# Designing a minibinder against a Paenibacillus IS110 family transposase

The target is an IS110 family transposase from Paenibacillus, or possibly one domain of it.

Target sequence: MSRISETTLVIGTDIAKHNHVARAFNYRGIEIDKRCLFQSDENGLLNLLMWIESIKQEHGLTDVLLGVETTGHYWLPLFHFLKQRARYRSRAGEPASCQEKQGT

Starting binder sequence: SSKKLSPSEFVNEANSLLSNFSKLGEEEREEYRKRAKKFSPRWIESIIRVLSLALNHPRLRKAAIERLRNVAEVTGDEKLAKRVEKIIEKKLSQ

Folding the sequences together gives this model.
């Protein structure tokens, strides 16, 4: 099971048919960069990967937790690609929590 | 100057430089080389690492090779160019 720590970069993705949105958060749920717009084609996936790695370098983060909000099968190419990396973990069907509930 | 770009700004600038570079004339390439001097060495290393990993994925391989070669050419770094070709050669021989 995925564990979030101080060095975890949390990526929330909203996957659509053509145009996807990724947002980056630290372990406290604070958004730490502008969103990344990307498509599932070759260049879009490379853009996403480069954006993620740039944030990791800028903020000293070492692992990635990817949350995916699916609207069907459109996320499968991205999920399959990221799973092969072993360093990217994902949870399909649950959006990256925008406010991990406090005090529940 | 020493202005730092956000990761999203780096991605936008890199995409413009790396996806178009091979299609440009020499004067336009020189303009891009000037823009590339704003990239930090650490960011360039992150790009190389990500593109090297992308070589393992058949769907992305061709695009990653093109970007790797463009990174080396736009920086004008002969040591980087030799390194990039070794990375590509190793992956293609597997």
């Amino acid at each position: 099971m995925s564990r979030i720590s101080e060095t975890t970069l949390v990526i929330g993705t909203d996957i659509a048919k053509h145009n996807h949105v990724a947002r980056a958060f630290n372990y406290r749920g604070i958004e730490i960069d502008k969103r990344c717009l990307f498509q599932s084609d070759e260049n879009g996936l490379l853009n996403l990967l480069m954006w993620i790695e740039s944030i990791k370098q800028e903020h000293g983060l070492t692992d990635v937790l990817l949350g995916v909000e699916t609207t069907g099968h459109y996320w499968l190419p991205l999920f399959h690609f990221l799973k092969q990396r072993a360093r990217y973990r994902s949870r399909a069907g649950e959006p990256a929590s925008c406010q991990e509930k406090q005090g529940t | 100057s020493s202005k730092k770009l956000s990761p999203s700004e780096f991605v936008n600038e890199a995409n413009s430089l790396l996806s178009n570079f091979s299609k440009l004339g020499e004067e336009e390439r020189e303009e891009y080389r000037k823009r590339a001097k704003k990239f930090s060495p650490r960011w360039i290393e992150s790009i190389i690492r990500v593109l090297s990993l992308a070589l393992n994925h058949p769907r992305l391989r061709k695009a990653a090779i093109e970007r790797l070669r463009n990174v080396a050419e736009v920086t004008g770094d002969e040591k980087l160019a030799k390194r990039v070709e070794k990375i590509i050669e190793k992956k293609l021989s597997q």

All structures and binding effects described here are computed predictions, not experimental measurements.

## The target helix from N43 to E58

What does the replacement A64G do in the binder's fourth helix?

It leaves predicted binding about the same. A64 only grazes the target's L46, and glycine does likewise, so the methyl group seems to add little here. Binder L60 loses its contact with target F81 at no evident cost. The starting sequence remains the template, the best design so far and the base for the next.

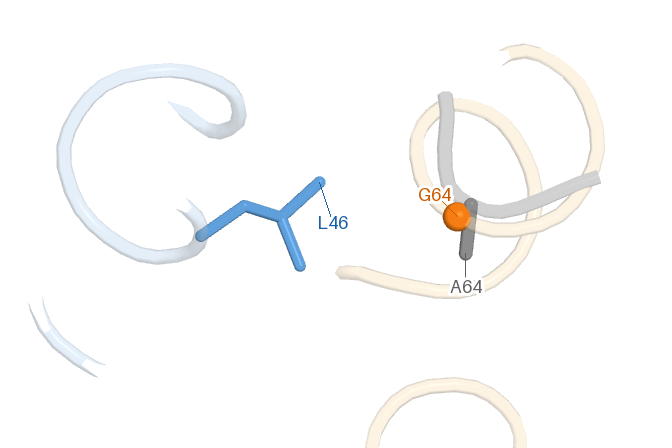
A64G is shown near target L46, with the old side chain in gray, the new one in orange and target residues in blue. Each close-up shows one of several predicted models, with close polar atoms joined by dashes; only those that persist from model to model count as bonds in the text.

How does W43K, in the binder's third helix, fare?

It is predicted to improve binding and enters the template. Tryptophan rests against target M50 and S54 and hydrogen-bonds to S54, whereas lysine only brushes S54 and E58. Lost contacts do not explain a gain, but a flexible, positive side chain may suit a spot near the acidic E58.

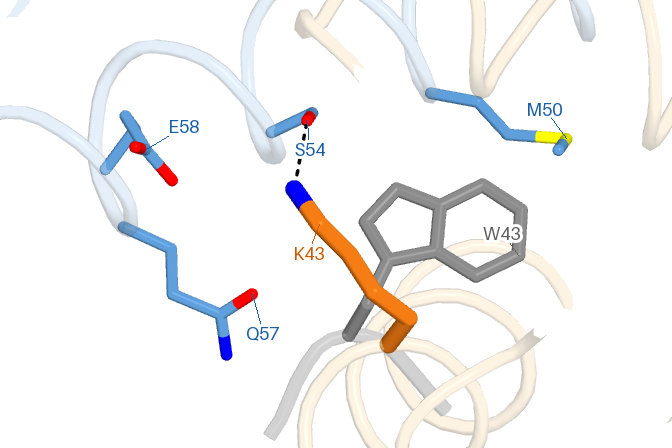
W43K is shown with target M50, S54, Q57 and E58.

What happens with R67Q in the fourth helix?

Predicted binding is essentially unchanged, and the template keeps arginine. R67 hydrogen-bonds to target N43 and N47 and lies against L46, while the shorter glutamine retains only the N43 bond. A new contact between binder L51 and target M50 may offset the loss.

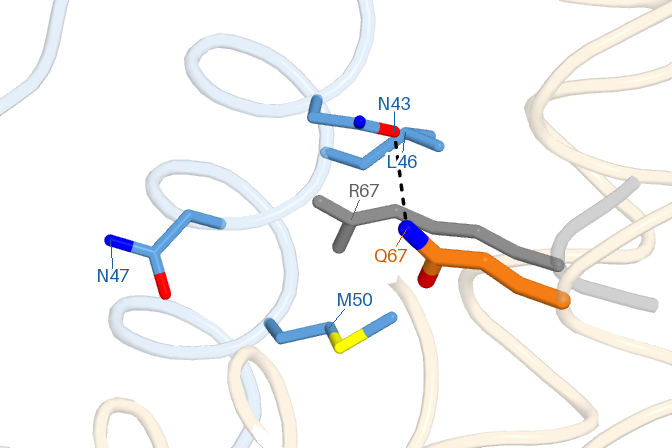
R67Q is shown with target N43, L46, N47 and M50.

What about an aromatic ring at binder position 43, through K43Y?

This design is a poorer predicted binder, so lysine stays. The light contacts with target S54 and E58 disappear, and tyrosine finds no lasting partner, although binder R67 gains packing against target N43. Giving up the positive charge near E58 is a plausible cause.

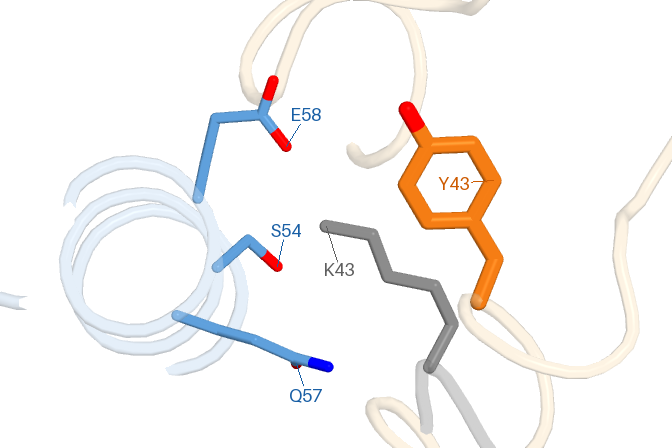
K43Y is shown with target S54, Q57 and E58.

## The target's F81 and R85 patch and the neighboring helix

What comes of N56D+H57F, at the end of the binder's third helix and in the following loop?

The pair is predicted to stabilize the complex, and both replacements are carried forward. N56 has no steady partner, while aspartate just reaches target F81 and R85, whose positive charge could attract it. Binder position 57 trades histidine's contact with target Q84 for phenylalanine's with F81, bringing two aromatic rings together. Either change could account for the gain.

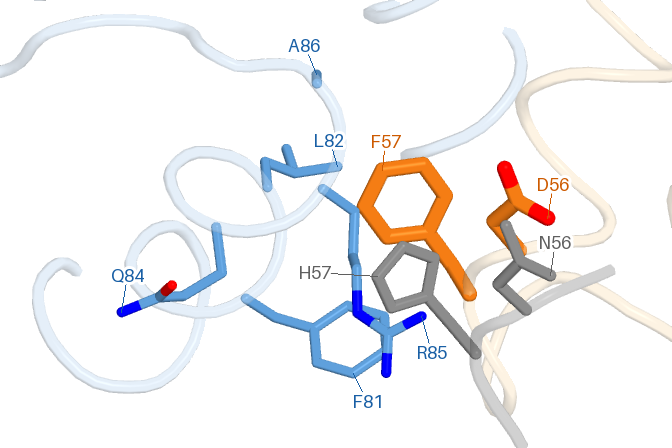
N56D+H57F is shown with target F81, L82, Q84, R85 and A86.

How does the binder respond to D56N+R67Q?

The combination is predicted to impair binding and is dropped. Asparagine lies against target R85 but lacks aspartate's complementary charge. Glutamine again keeps the bond to target N43 while losing N47 and L46, and elsewhere binder S8 gains a hydrogen bond to target W51. Because R67Q alone is neutral on an earlier template, losing D56 is the likelier cause, though the two may act together.

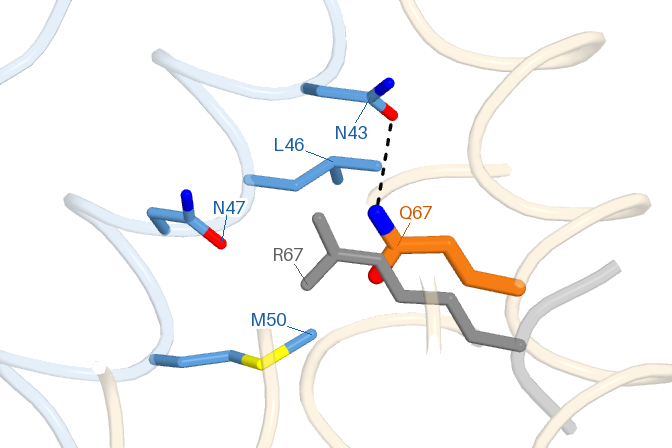
R67Q is shown with target N43, L46, N47 and M50.

What does K43L do in the third helix?

It is predicted to destabilize the complex, and the template retains K43. Leucine skims target S54 and Q57, where lysine skims S54 and E58. Tryptophan, tyrosine and leucine all fare worse than lysine, which suggests that this position benefits more from charge than from hydrophobic bulk.

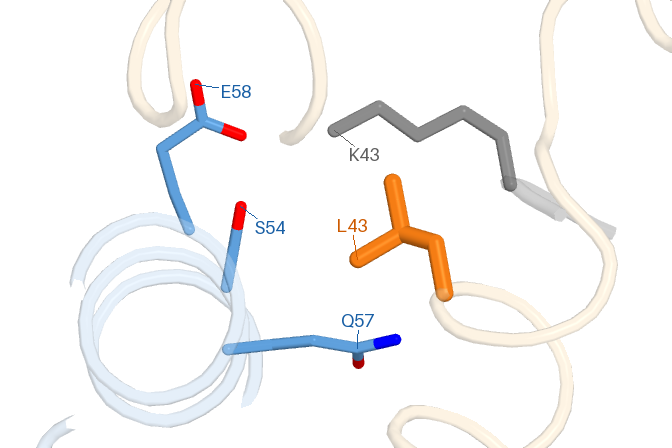
K43L is shown with target S54, Q57 and E58.

## In and behind the binder's contact face

What is the effect of I65L in the fourth helix?

It yields a better predicted binder, which becomes the template. Neither isoleucine nor leucine makes steady contact with the target. Elsewhere, binder L53 now settles against target F81 and R85, and binder S8 hydrogen-bonds to target W51. Moving the side chain's branch point may adjust the binder's own packing, so the benefit is probably indirect.

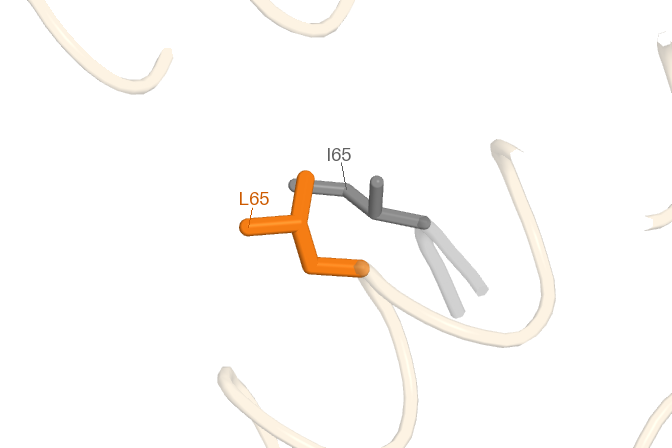
I65L is shown with no target residue close enough to be drawn.

How does N12E+V50N, in the first and third helices, turn out?

It makes no appreciable difference to predicted binding, and neither replacement is kept. Binder position 12 has no steady target contact in either form. V50 lies against target L49, M50 and E53, whereas the polar asparagine keeps only E53. Binder S8 also loses its hydrogen bonds to target D33, K34 and W51. Other contacts may compensate: binder S46 hydrogen-bonds to target Q57, and binder L51 and L53 meet target M50 and E53, respectively.

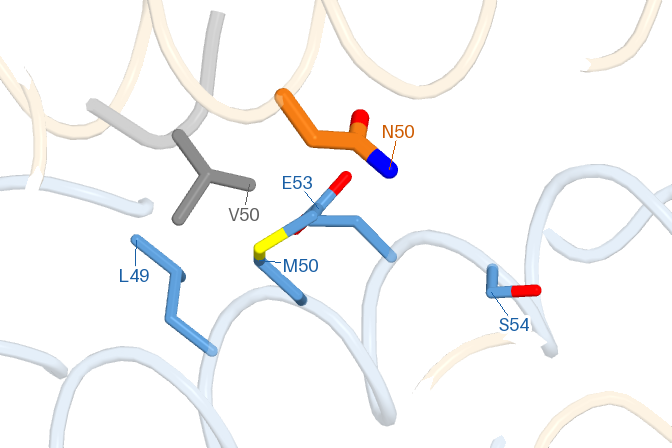
V50N is shown with target L49, M50, E53 and S54.

## Around the target's E42, N43 and L46

What follows from E66R+E85R, two charge reversals in the binder's fourth and fifth helices?

Together they are predicted to improve binding, and both join the template. Neither glutamate has a steady target contact, and of the arginines only R66 makes a slight one, with target N43. Binder R59 gains a salt bridge to target E42, and binder I47 meets target M50. Meanwhile, hydrogen bonds are lost from binder S8 to target K34 and W51, and from the backbone of binder R42 to target Q57. A more positive binder may suit the acidic E42, but neither replacement can be credited alone.

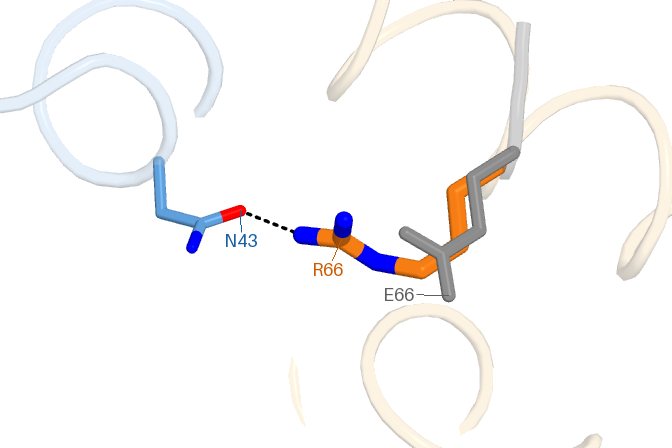
E66R is shown with target N43.

What does A64Y do in the fourth helix?

It is predicted to destabilize the complex severely, so alanine stays. In this template A64 nestles against target L46. Tyrosine also touches L46, and adds packing against target E42 and a hydrogen bond to its backbone. However, binder L53 and D56 both lose target F81, and binder R42 loses target Q57. With glycine tolerated earlier, the likely explanation is that this spot has room only for a small residue, and a large ring pries other parts of the interface apart.

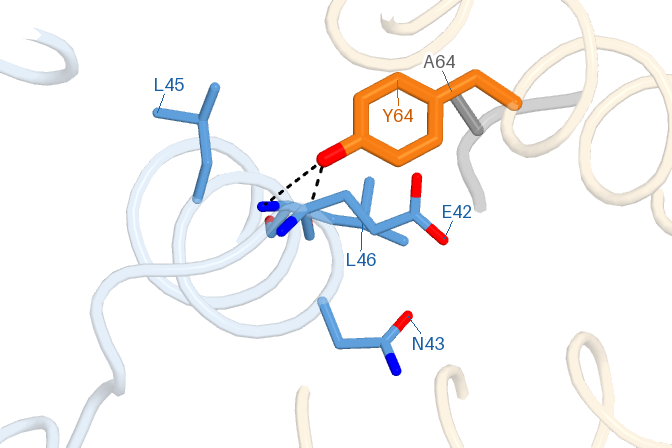
A64Y is shown with target E42, N43, L45 and L46.

## The target loop at D33 and K34

How does S8A, in the binder's first helix, affect the complex?

Predicted stability stays about level, and the template is unchanged. Alanine gives up serine's side-chain hydrogen bond to target D33, keeps the backbone one, and leans on target K34. Binder E9 also forms a salt bridge with K34, so gains and losses may cancel.

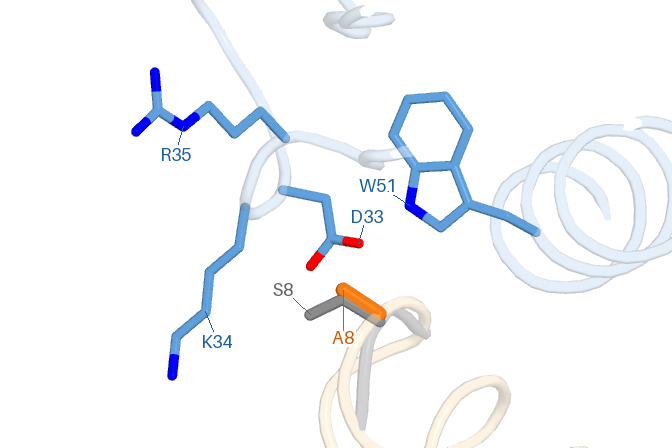
S8A is shown with target D33, K34, R35 and W51.

And what of S8A+A14I+N15G+G25P, spanning the first helix and a later loop?

This design is a better predicted binder, and all four replacements pass into the template. A8 behaves as before, with binder E9 again pairing with target K34. I14, like the alanine it replaces, only grazes target M50. N15 rests on target N47, whereas glycine makes faint contact with N47 and M50. Position 25 has no steady target contact either way, though proline may stiffen its loop. Binder S19 gains a hydrogen bond to target N43, and binder F10 loses target S54. Since S8A alone is neutral, the gain presumably needs at least one of the other three, but which is unresolved.

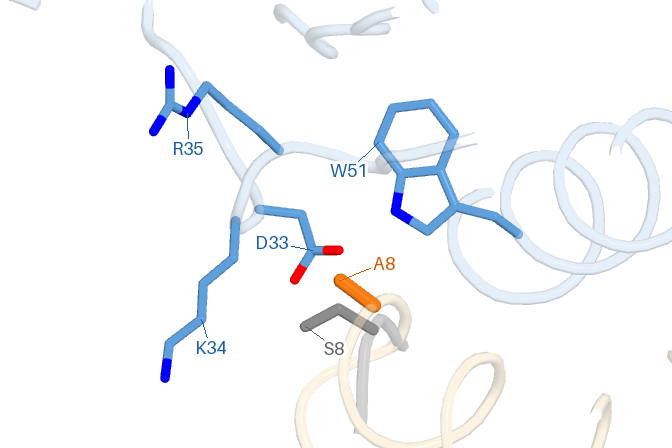
S8A is shown with target D33, K34, R35 and W51.

## Along the binder's third helix

What happens with S46A+L53N?

The pair is predicted to impair binding and is not kept. S46 sits against target Q57, while alanine only brushes Q57 and E53. Binder L53 covers target F81 and R85, but asparagine holds neither, and binder D56 loses both as well, including its salt bridge to R85. Removing a hydrophobic side chain from this patch probably does the harm, although S46A may contribute.

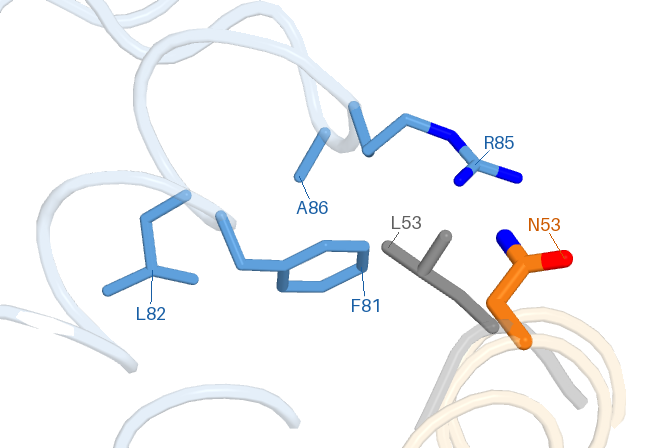
L53N is shown with target F81, L82, R85 and A86.

How does R42H compare with the template?

It is an about equally good predicted binder, and arginine is retained. R42 lies against target Q57, which histidine only just reaches. The closeness of this contact appears to matter little.

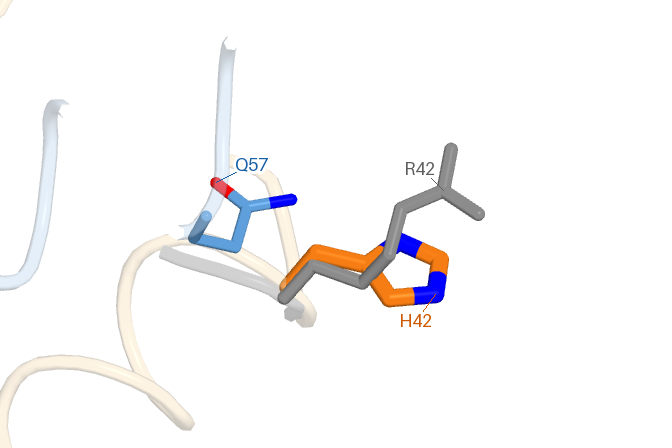
R42H is shown with target Q57.

What does L51M change?

It is predicted to destabilize the complex, so leucine stays. Both side chains contact target L46 and M50, so the local contacts do not explain the result. Farther off, binder S46 loses target Q57 and binder R67 loses target M50, while the backbone of binder R42 gains a hydrogen bond to Q57. The longer, more flexible methionine may shift how the helices sit.

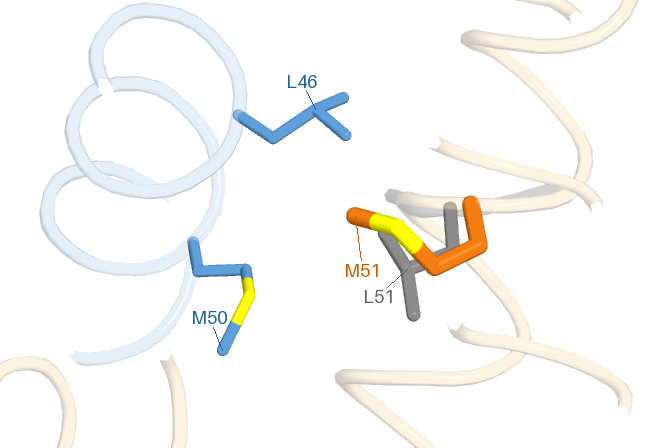
L51M is shown with target L46 and M50.

## The whole interface

Which design comes out best?

It carries S8A+A14I+N15G+G25P+W43K+N56D+H57F+I65L+E66R+E85R. It is a far better predicted binder than the starting design, and its interface is modelled with confidence.

Final binder sequence: SSKKLSPAEFVNEIGSLLSNFSKLPEEEREEYRKRAKKFSPRKIESIIRVLSLALDFPRLRKAALRRLRNVAEVTGDEKLAKRVRKIIEKKLSQ

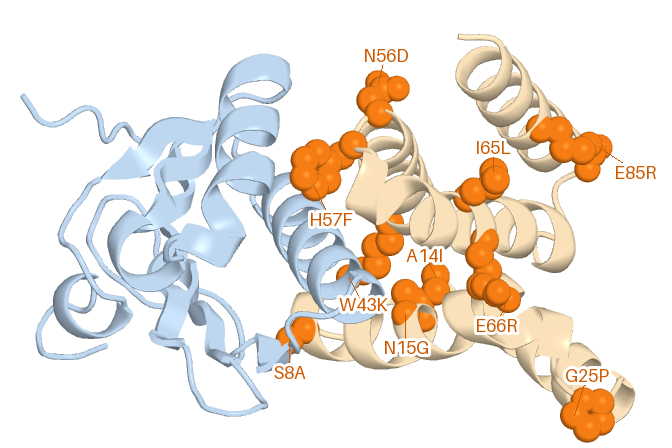
The whole final complex is shown with the target in pale blue, the binder in pale orange and the side chains that differ from the start as orange spheres.

What does this target want from a binder?

The predictions favor a hydrophobic center, with binder V11, I47, V50, L51, L60 and A64 covering the target helix around L46 and M50. Position 64 should stay small, and leucine is preferred to methionine at 51. At the target's F81 and R85 patch, the favored arrangement is a hydrophobic L53, an acidic D56 and an aromatic F57, though the evidence for each comes from paired replacements.

Polar contacts surround this center. Binder E9, R49 and R59 form salt bridges with target K34, E53 and E42, respectively, while binder S19 and R67 hydrogen-bond to target N43. Binder P7 and the backbone of A8 meet the target loop at D33. Binder positions 8, 42 and 67 each tolerate the single replacement tried there.

The models also favor lysine at binder position 43 and, behind the contact face, leucine at 65. They argue against aromatic or hydrophobic side chains at 43, probably against a polar residue at 53, and most strongly against a bulky ring at 64.